Side-chain preferences of a minibinder against a bacterial CoA-binding domain-containing protein

A tyrosine, contacted by two helices of the binder, was the most distinctive residue of the site on the target, a bacterial CoA-binding domain-containing protein. The binder was a helical miniprotein of 88 residues. All structures and binding effects described here came from computation, and none was measured.

The target sequence, possibly a single domain of the protein, was: MTEVVAIIGASEKPDRYANKGMHALQKHGHEVVLVNPFKKEVEGQTCLHSVVDYNEKIDTVTLYVNPKRFQDHIQDVIKAEPKRVIMNPGTENDEHQQVLEDARITVLRACTLVLLSTNQF

The starting binder sequence was: DKLIFLLFFIVIFREKLKKQGLSKKEMKKYEKHRQKFVNYLDENPDIDEEEVEYFFKKNLKFAKKAKSQDLIDQVKNYYKKFKKLKKQ

Folding the sequences together gives this model.
């Protein structure tokens, strides 16, 4: 089953988790929405400033920004109403998790790369 | 894949350690140690096996502080498995 997956913290650096995550998601047939307010594009694909700039439904949001940075995105993520948010290693935050769950968004403390490689995504 | 193996351990060990009832202070120390290694892996495509050994030795110390023989054995077993992984 394919999803629309937003990456918050998209990176053009091929050795970063976010870049590896983008390629792994695409390899598994998912549509990837890139979010990074500090980048215009990654590998020819436009980076949006926020998830709310994407005009269609987003199924999953996967986080590759630290909690301080995610604070700037969390209300827009709630407005986008994804089914779930994945907090990759280093992005976990109990307060953010509670806010998202109060908005009826499932939060997974997992690694997107691991979920994909083990067919658990 | 060495990276996937390490990331899997990083997620699993934290979840199990949280359940052992370490003090908030000790858990904060663990989280800082964990974050340093997460950042190391994100910044270094060529994984230095001495850095991995140090990471497992530190996790072993936290498993011992938790007084959990199961976590001690887990750290030792995962490190043995890491050393057996094929090199690319």
């Amino acid at each position: 089953m394919t999803e629309v997956v937003a990456i918050i913290g998209a990176s053009e650096k091929p050795d970063r988790y976010a870049n590896k995550g983008m390629h792994a998601l695409q390899k598994h047939g998912h549509e990837v929405v890139l979010v990074n307010p500090f980048k215009k594009e990654v590998e020819g694909q436009t980076c949006l400033h926020s998830v709310v700039d994407y005009n269609e439904k987003i199924d999953t949001v996967t986080l590759y920004v630290n909690p301080k940075r995610f604070q700037d995105h969390i209300q827009d993520v709630i407005k986008a109403e994804p089914k779930r948010v994945i907090m990759n290693p280093g992005t976990e935050n109990d307060e953010h998790q509670q806010v998202l769950e109060d908005a009826r968004i499932t939060v997974l403390r997992a690694c997107t790369l691991v979920l994909l490689s083990t067919n658990q995504f | 894949d060495k990276l996937i193996f390490l990331l899997f351990f990083i997620v699993i060990f934290r979840e199990k350690l949280k359940k052992q009832g370490l003090s908030k202070k000790e858990m904060k120390k663990y989280e800082k140690h964990r974050q340093k290694f997460v950042n190391y892996l994100d910044e270094n495509p060529d994984i230095d096996e001495e850095e991995v050994e140090y990471f497992f030795k530190k996790n072993l110390k936290f498993a011992k502080k938790a007084k959990s023989q199961d976590l001690i054995d887990q750290v030792k077993n995962y490190y043995k498995k890491f050393k057996k992984l094929k090199k690319q």

From the binder's first helix, Leu3, Ile4 and Phe8 rested against target Lys20, Leu113 and Val114, respectively, while Leu7 met target Cys111 and the tyrosine, Tyr17. The second helix reached the same tyrosine through Val38, Leu41 and Asp42. Each mutant was made from, and compared with, the best design up to that point, termed the reference. Substitutions always refer to the binder.

Phe8Ile/Glu15Leu changed two residues of the first helix: Phe8, which lay against target Val114, and Glu15, which grazed target Arg109. Its predicted effect was to lower affinity sharply. The mutant could not be placed reliably on the target, so no new contacts could be read, and neither substitution could be blamed individually.

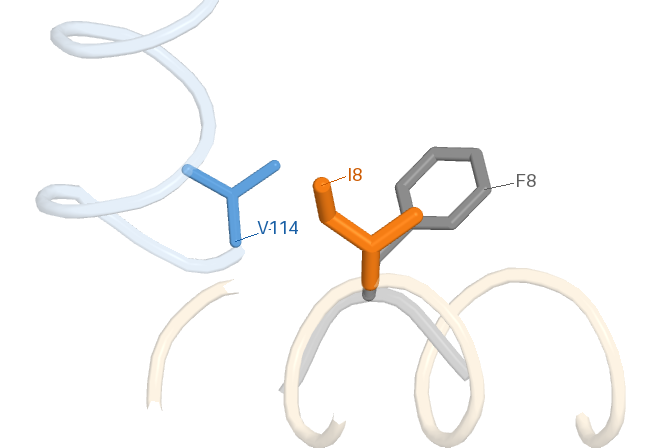
Phe8Ile near target Val114, with the old side chain in gray, the new one in orange and the target in blue. Dashes in these pictures mark polar contacts in a single prediction; the discussion ignores those that don't recur across predictions.

Phe8Glu put an acid in place of the aromatic ring that touched target Val114. After this substitution the binder was predicted to bind more tightly, and the mutant became the reference. Glu8 still lay against Val114, which binder Ile4 now reached too. Glutamate may have preserved the contact through its methylene groups while facing solvent with its charge and leaving more room for Ile4.

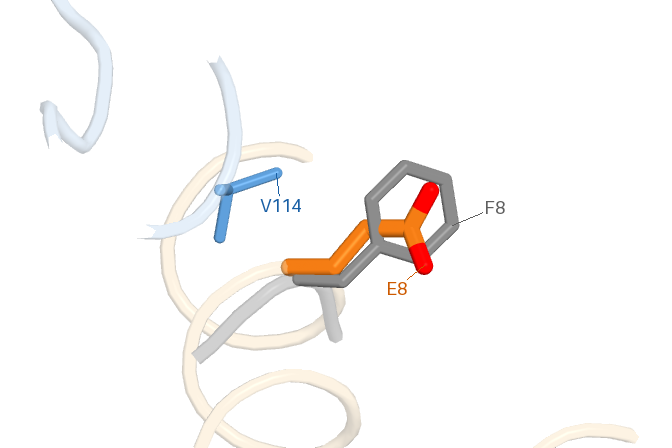
Phe8Glu beside target Val114.

Val11Ile/Arg14Ala enlarged a valine seated on target Pro89 and Ala110 and truncated an arginine that touched target Glu92 near the like-charged Arg109. Computed binding was down relative to the reference. Ile11 additionally reached target Cys111, but Ala14 made no lasting contact and binder Ile4 lost target Val114. Any relief of charge repulsion was apparently outweighed, perhaps because the larger residue displaced the helix.

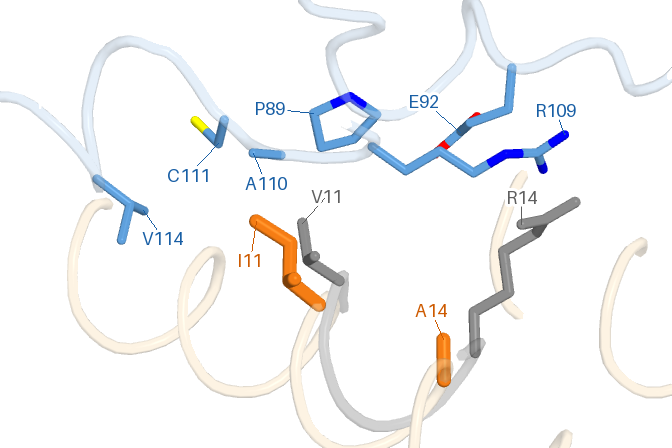
Val11Ile/Arg14Ala with target Pro89, Glu92, Arg109, Ala110, Cys111 and Val114.

In Ile12Lys/Lys18Arg/Lys86Ala, only Lys18 had engaged the target, forming a salt bridge with its Asp94 close to its Arg109. For predicted binding the combination was beneficial, and all three substitutions were carried forward. Arg18 kept the same neighbours, while Lys12 and Ala86 stayed off the interface. A guanidinium group may pair better with aspartate, but the unchanged contacts did not reveal the source of the gain.

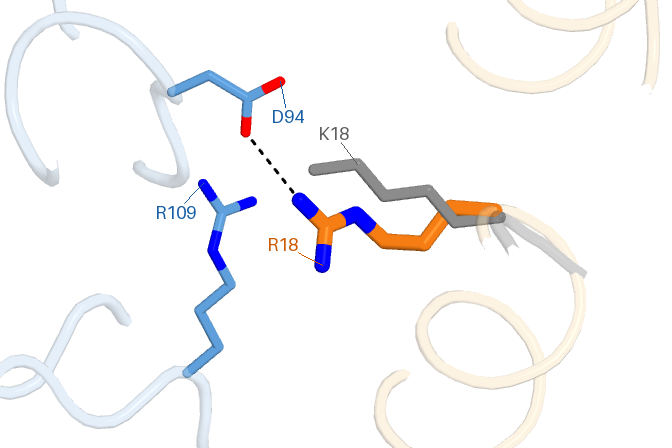
Lys18Arg with target Asp94 and Arg109.

Arg14Lys/Arg34Tyr/Gln35Phe altered the arginine near target Arg109 and two residues of the second helix: Arg34, salt-bridged to target Glu92, and Gln35, which brushed target Gly90. Carrying these substitutions, the mutant was expected to be a weaker binder than the reference. Lys14 remained near the like charge, Tyr34 hydrogen-bonded to Glu92 and Phe35 settled against Gly90, while binder Ile4 lost target Val114. The new aromatic contacts may not have repaid the loss of an ion pair.

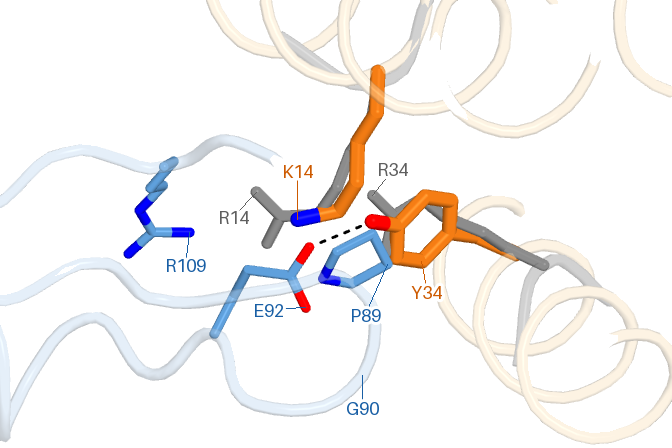
Arg14Lys and Arg34Tyr with target Pro89, Gly90, Glu92 and Arg109.

His33Asp changed a second-helix residue that had no persistent contact with the target. In essence, it pushed computed binding downward. Asp33 made no such contact either, so the interface offered no explanation. Aspartate is poorly suited to the middle of a helix and might have unsettled this one.

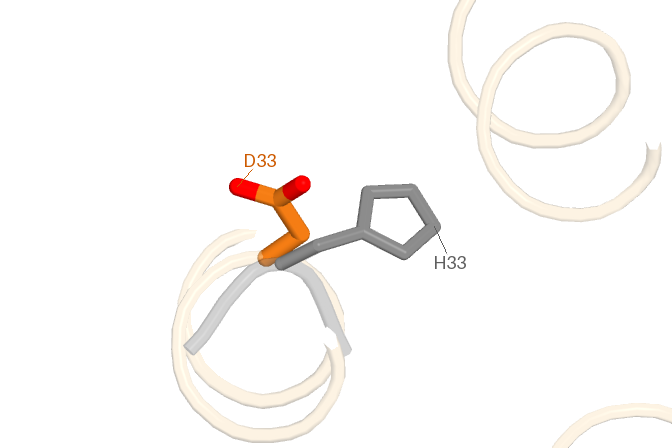
His33Asp, with no target residue near enough to be drawn.

Asp42Tyr replaced a second-helix residue that lay against target Arg16 and Tyr17 and hydrogen-bonded to the backbone of the latter. The modelled consequence was a large fall in affinity, and no dependable bound arrangement emerged. A small carboxylate can accept a backbone hydrogen bond while complementing a nearby arginine, a combination that a bulky, neutral ring probably could not reproduce.

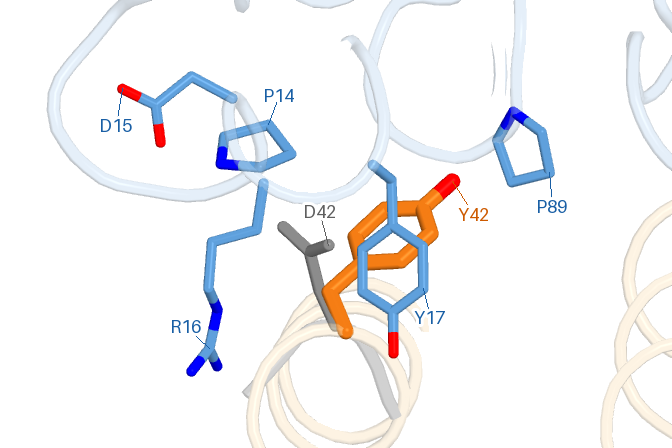
Asp42Tyr with target Pro14, Asp15, Arg16, Tyr17 and Pro89.

Arg34Tyr/Val38Ile exchanged the salt-bridge partner of target Glu92 and enlarged a valine that touched target Pro89 and bonded through its backbone to target Tyr17. After these substitutions the binder was predicted to bind far more loosely. Tyr34 touched Pro89 and hydrogen-bonded to Glu92, Ile38 retained the valine's contacts, and binder Asp42 gained a salt bridge to target Arg16. These contacts hardly explained so large a decline, although both Tyr34 mutants had given up the Glu92 ion pair.

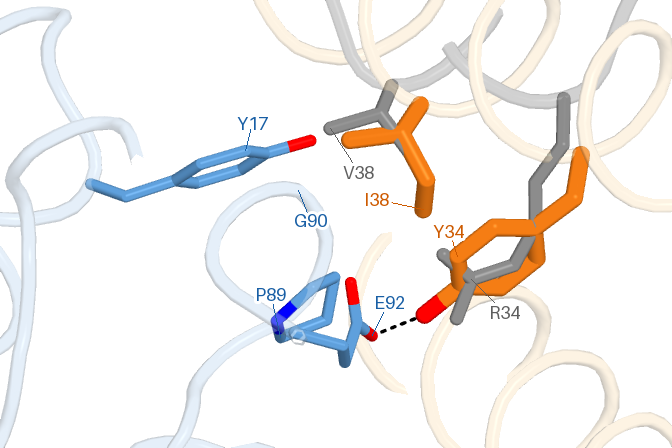
Arg34Tyr/Val38Ile with target Tyr17, Pro89, Gly90 and Glu92.

Ile4Leu/Arg14Lys/Leu41Arg involved the isoleucine on target Leu113 and Val114, the arginine near target Arg109 and the leucine on target Tyr17. Predicted binding was far down against the reference, and the complex was too uncertain for contacts to be assigned. Altered branching at position 4 or a long, charged residue at position 41 could have spoiled the fit, but the effects were not separable.

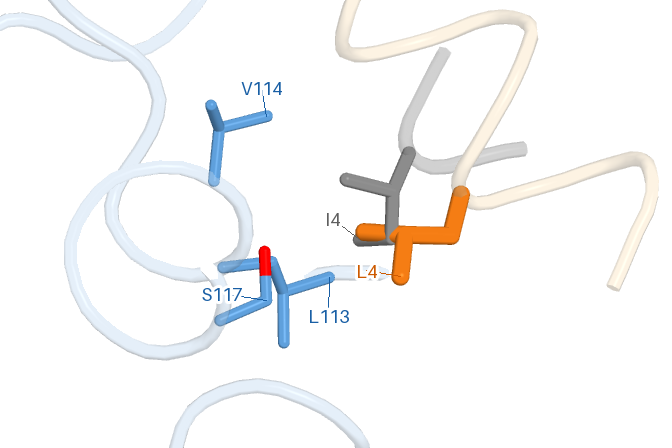
Ile4Leu with target Leu113, Val114 and Ser117.

Val11Leu lengthened only the first-helix side chain resting on target Pro89 and Ala110. For modelled binding this was very harmful. Leu11 kept both contacts and added target Cys111, just as Ile11 had. The two results suggested a space sized for valine, in which touching more of the target reflected crowding.

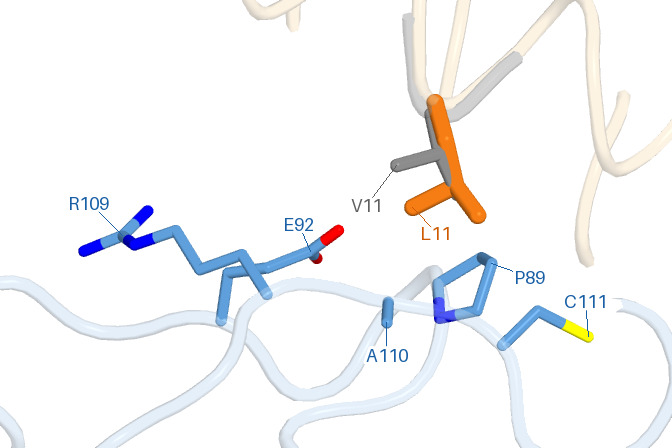
Val11Leu with target Pro89, Glu92, Arg109, Ala110 and Cys111.

Ile4Ser/Arg34His/Asp42Leu changed the residues that met target Leu113 and Val114, target Glu92, and target Arg16 and Tyr17, respectively. With these substitutions, the mutant was expected to be a much weaker binder than the reference. Its position on the target was unresolved. Nonpolar packing, an ion pair and a hydrogen bond were plausibly all compromised at once.

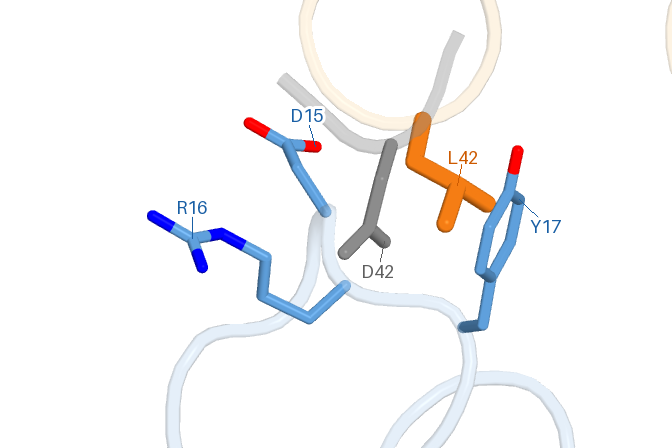
Asp42Leu with target Asp15, Arg16 and Tyr17, the mutant being superimposed on the earlier design's pose.

Leu7Arg introduced a charge where the first helix met target Tyr17 and Cys111. It drove predicted binding steeply downward, leaving no trustworthy model of the complex. Leucine suited these largely nonpolar neighbours, whereas arginine would presumably have had to shed water without finding a compensating charge.

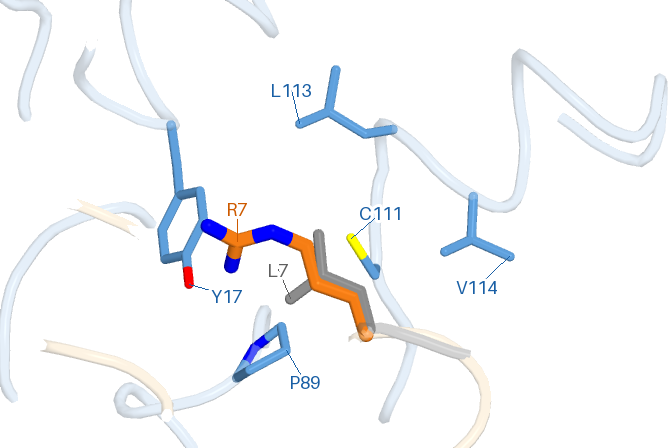
Leu7Arg, overlaid on the earlier design's pose, with target Tyr17, Pro89, Cys111, Leu113 and Val114.

Leu41Gly/Asn59Ser removed a side chain lying on target Tyr17 and changed a third-helix residue outside the interface. Its computed effect was to raise affinity, and the mutant became the reference. Gly41 only skimmed target Asp15 and Tyr17, but binder Ile10 now touched target Pro89. Removing bulk may have let the helices settle differently, although a contribution from Ser59 could not be excluded.

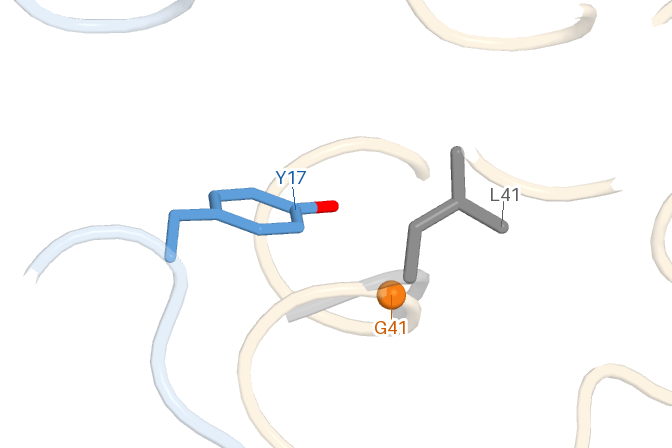
Leu41Gly beside target Tyr17.

Phe5Leu/Glu50Lys altered residues in the first and third helices, neither in sustained contact with the target. After these substitutions the binder was expected to bind more tightly, and both were retained. The new residues also stayed off the interface, while binder Leu7 gained target Leu113. An indirect adjustment of helix packing was possible, but the contacts did not establish a cause.

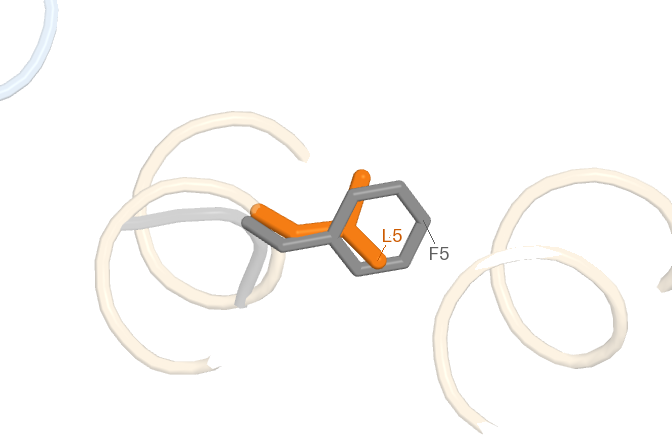
Phe5Leu, with no target residue within drawing distance.

Leu7Phe placed a ring where leucine now touched target Tyr17, Cys111 and Leu113. Modelled binding was down compared with the reference. Phe7 kept the first two partners but traded Leu113 for target Pro89, and the backbone of binder Gly41 gained a hydrogen bond to Tyr17. Hydrophobicity alone therefore seemed insufficient here, and the shape of leucine probably mattered too.

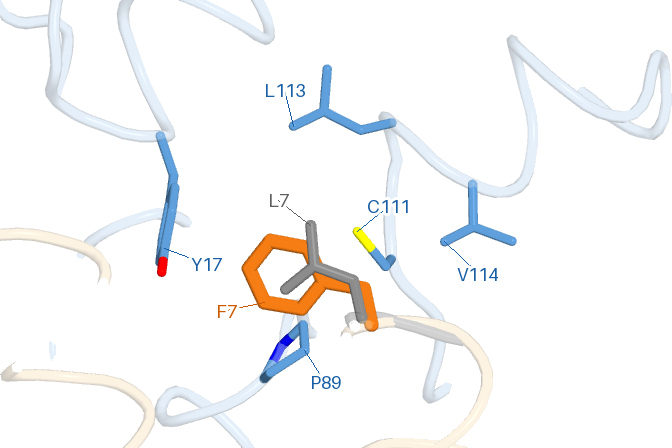
Leu7Phe with target Tyr17, Pro89, Cys111, Leu113 and Val114.

Glu8Tyr/Gln35Val/Asp42Thr replaced the glutamate on target Val114, the glutamine grazing target Gly90 and the aspartate engaging target Arg16 and Tyr17. For predicted binding the set was severely harmful, and no reliable placement was obtained. The result agreed with the earlier single substitutions, which had favored acids over rings at positions 8 and 42, but it isolated neither position.

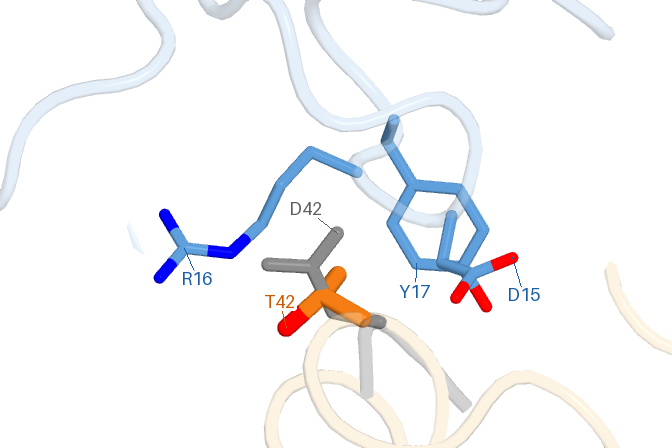
Asp42Thr with target Asp15, Arg16 and Tyr17.

Leu3Trp/Arg18Tyr changed opposite ends of the first helix, where Leu3 touched target Tyr17 and Lys20 and Arg18 paired with target Asp94. Bearing both rings, the mutant was predicted to be a far weaker binder than the reference. Trp3 made only glancing contact with Tyr17, Tyr18 offered Asp94 a hydrogen bond in place of the salt bridge, and binder Leu7 lost target Leu113. Poorer packing and the missing charge may both have contributed.

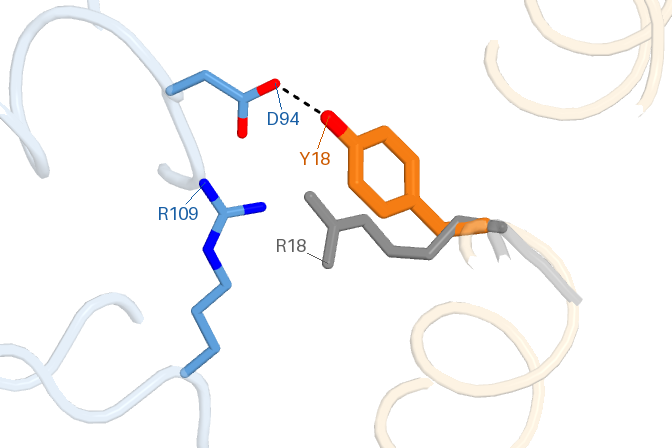
Arg18Tyr with target Asp94 and Arg109.

Arg14Tyr/Asp42Phe put aromatic residues in place of the arginine near target Arg109 and the aspartate at target Arg16 and Tyr17. Overall, it pushed computed binding strongly downward. Tyr14 scarcely reached Arg109, which formed a salt bridge with binder Glu15. Phe42 still touched Tyr17 but lost Arg16 and the hydrogen bonding, a likely cause given the result for Asp42Tyr alone.

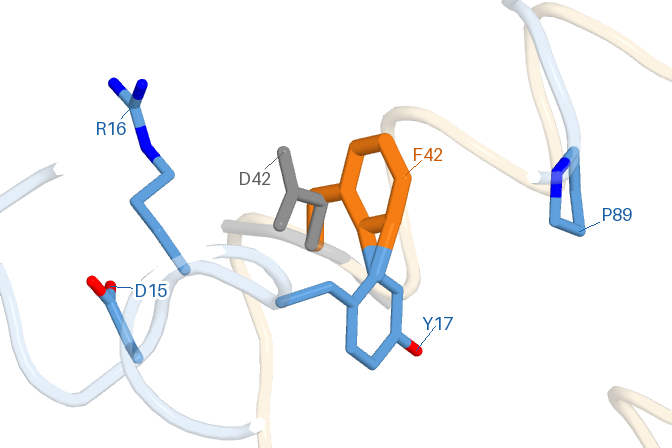
Asp42Phe with target Asp15, Arg16, Tyr17 and Pro89.

Leu7His/Glu15Arg/Asp42Ser altered the leucine on target Tyr17, Cys111 and Leu113, the glutamate against target Arg109, and the aspartate bonded to Tyr17. The predicted result was much lower affinity, with no well-defined complex. A polar ring among nonpolar groups, a positive charge facing Arg109 and the loss of the carboxylate at position 42 were all plausible causes.

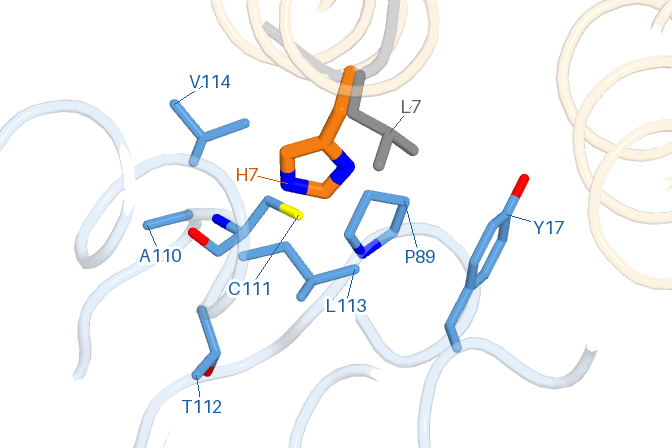
Leu7His, superimposed on the earlier design's pose, with target residues including Tyr17, Pro89, Cys111 and Leu113.

The best design overall was thus the reference established by Phe5Leu/Glu50Lys, which also carried Phe8Glu, Ile12Lys/Lys18Arg/Lys86Ala and Leu41Gly/Asn59Ser. It was predicted to bind far better than the starting design, and its interface was modelled with confidence.

Its sequence was: DKLILLLEFIVKFREKLRKQGLSKKEMKKYEKHRQKFVNYGDENPDIDEKEVEYFFKKSLKFAKKAKSQDLIDQVKNYYKKFKKLAKQ

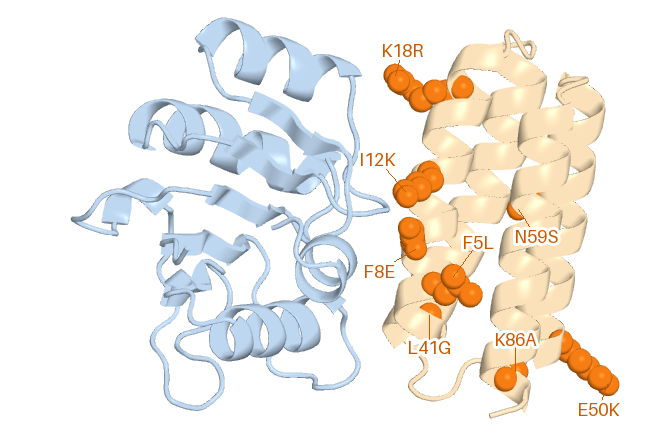
The whole final complex, with the target in pale blue, the binder in pale orange and side chains differing from the start as orange spheres.

Taken together, the predictions favored closely fitted aliphatic residues along the binder's first helix. Leu7 lay on target Tyr17, Cys111 and Leu113, and Val11 on target Pro89 and Ala110, and single substitutions supported both choices. Around them, Leu3 met target Tyr17 and Lys20, Ile4 met target Leu113, Val114 and Ser117, and Ile10 and the second helix's Val38 met target Pro89, although none of these was varied alone. Beside target Val114, glutamate was preferred to phenylalanine at position 8, and position 41 did not appear to need a side chain.

Among polar residues, the predictions most clearly favored binder Asp42 against target Arg16 and the backbone of Tyr17, since every mutant lacking it fared far worse. With less direct support, they favored arginines at positions 18 and 34, paired with target Asp94 and Glu92. They argued against arginine or a ring at position 7, added bulk at position 11, aspartate at position 33, and the exchange of either salt bridge for a tyrosine hydrogen bond.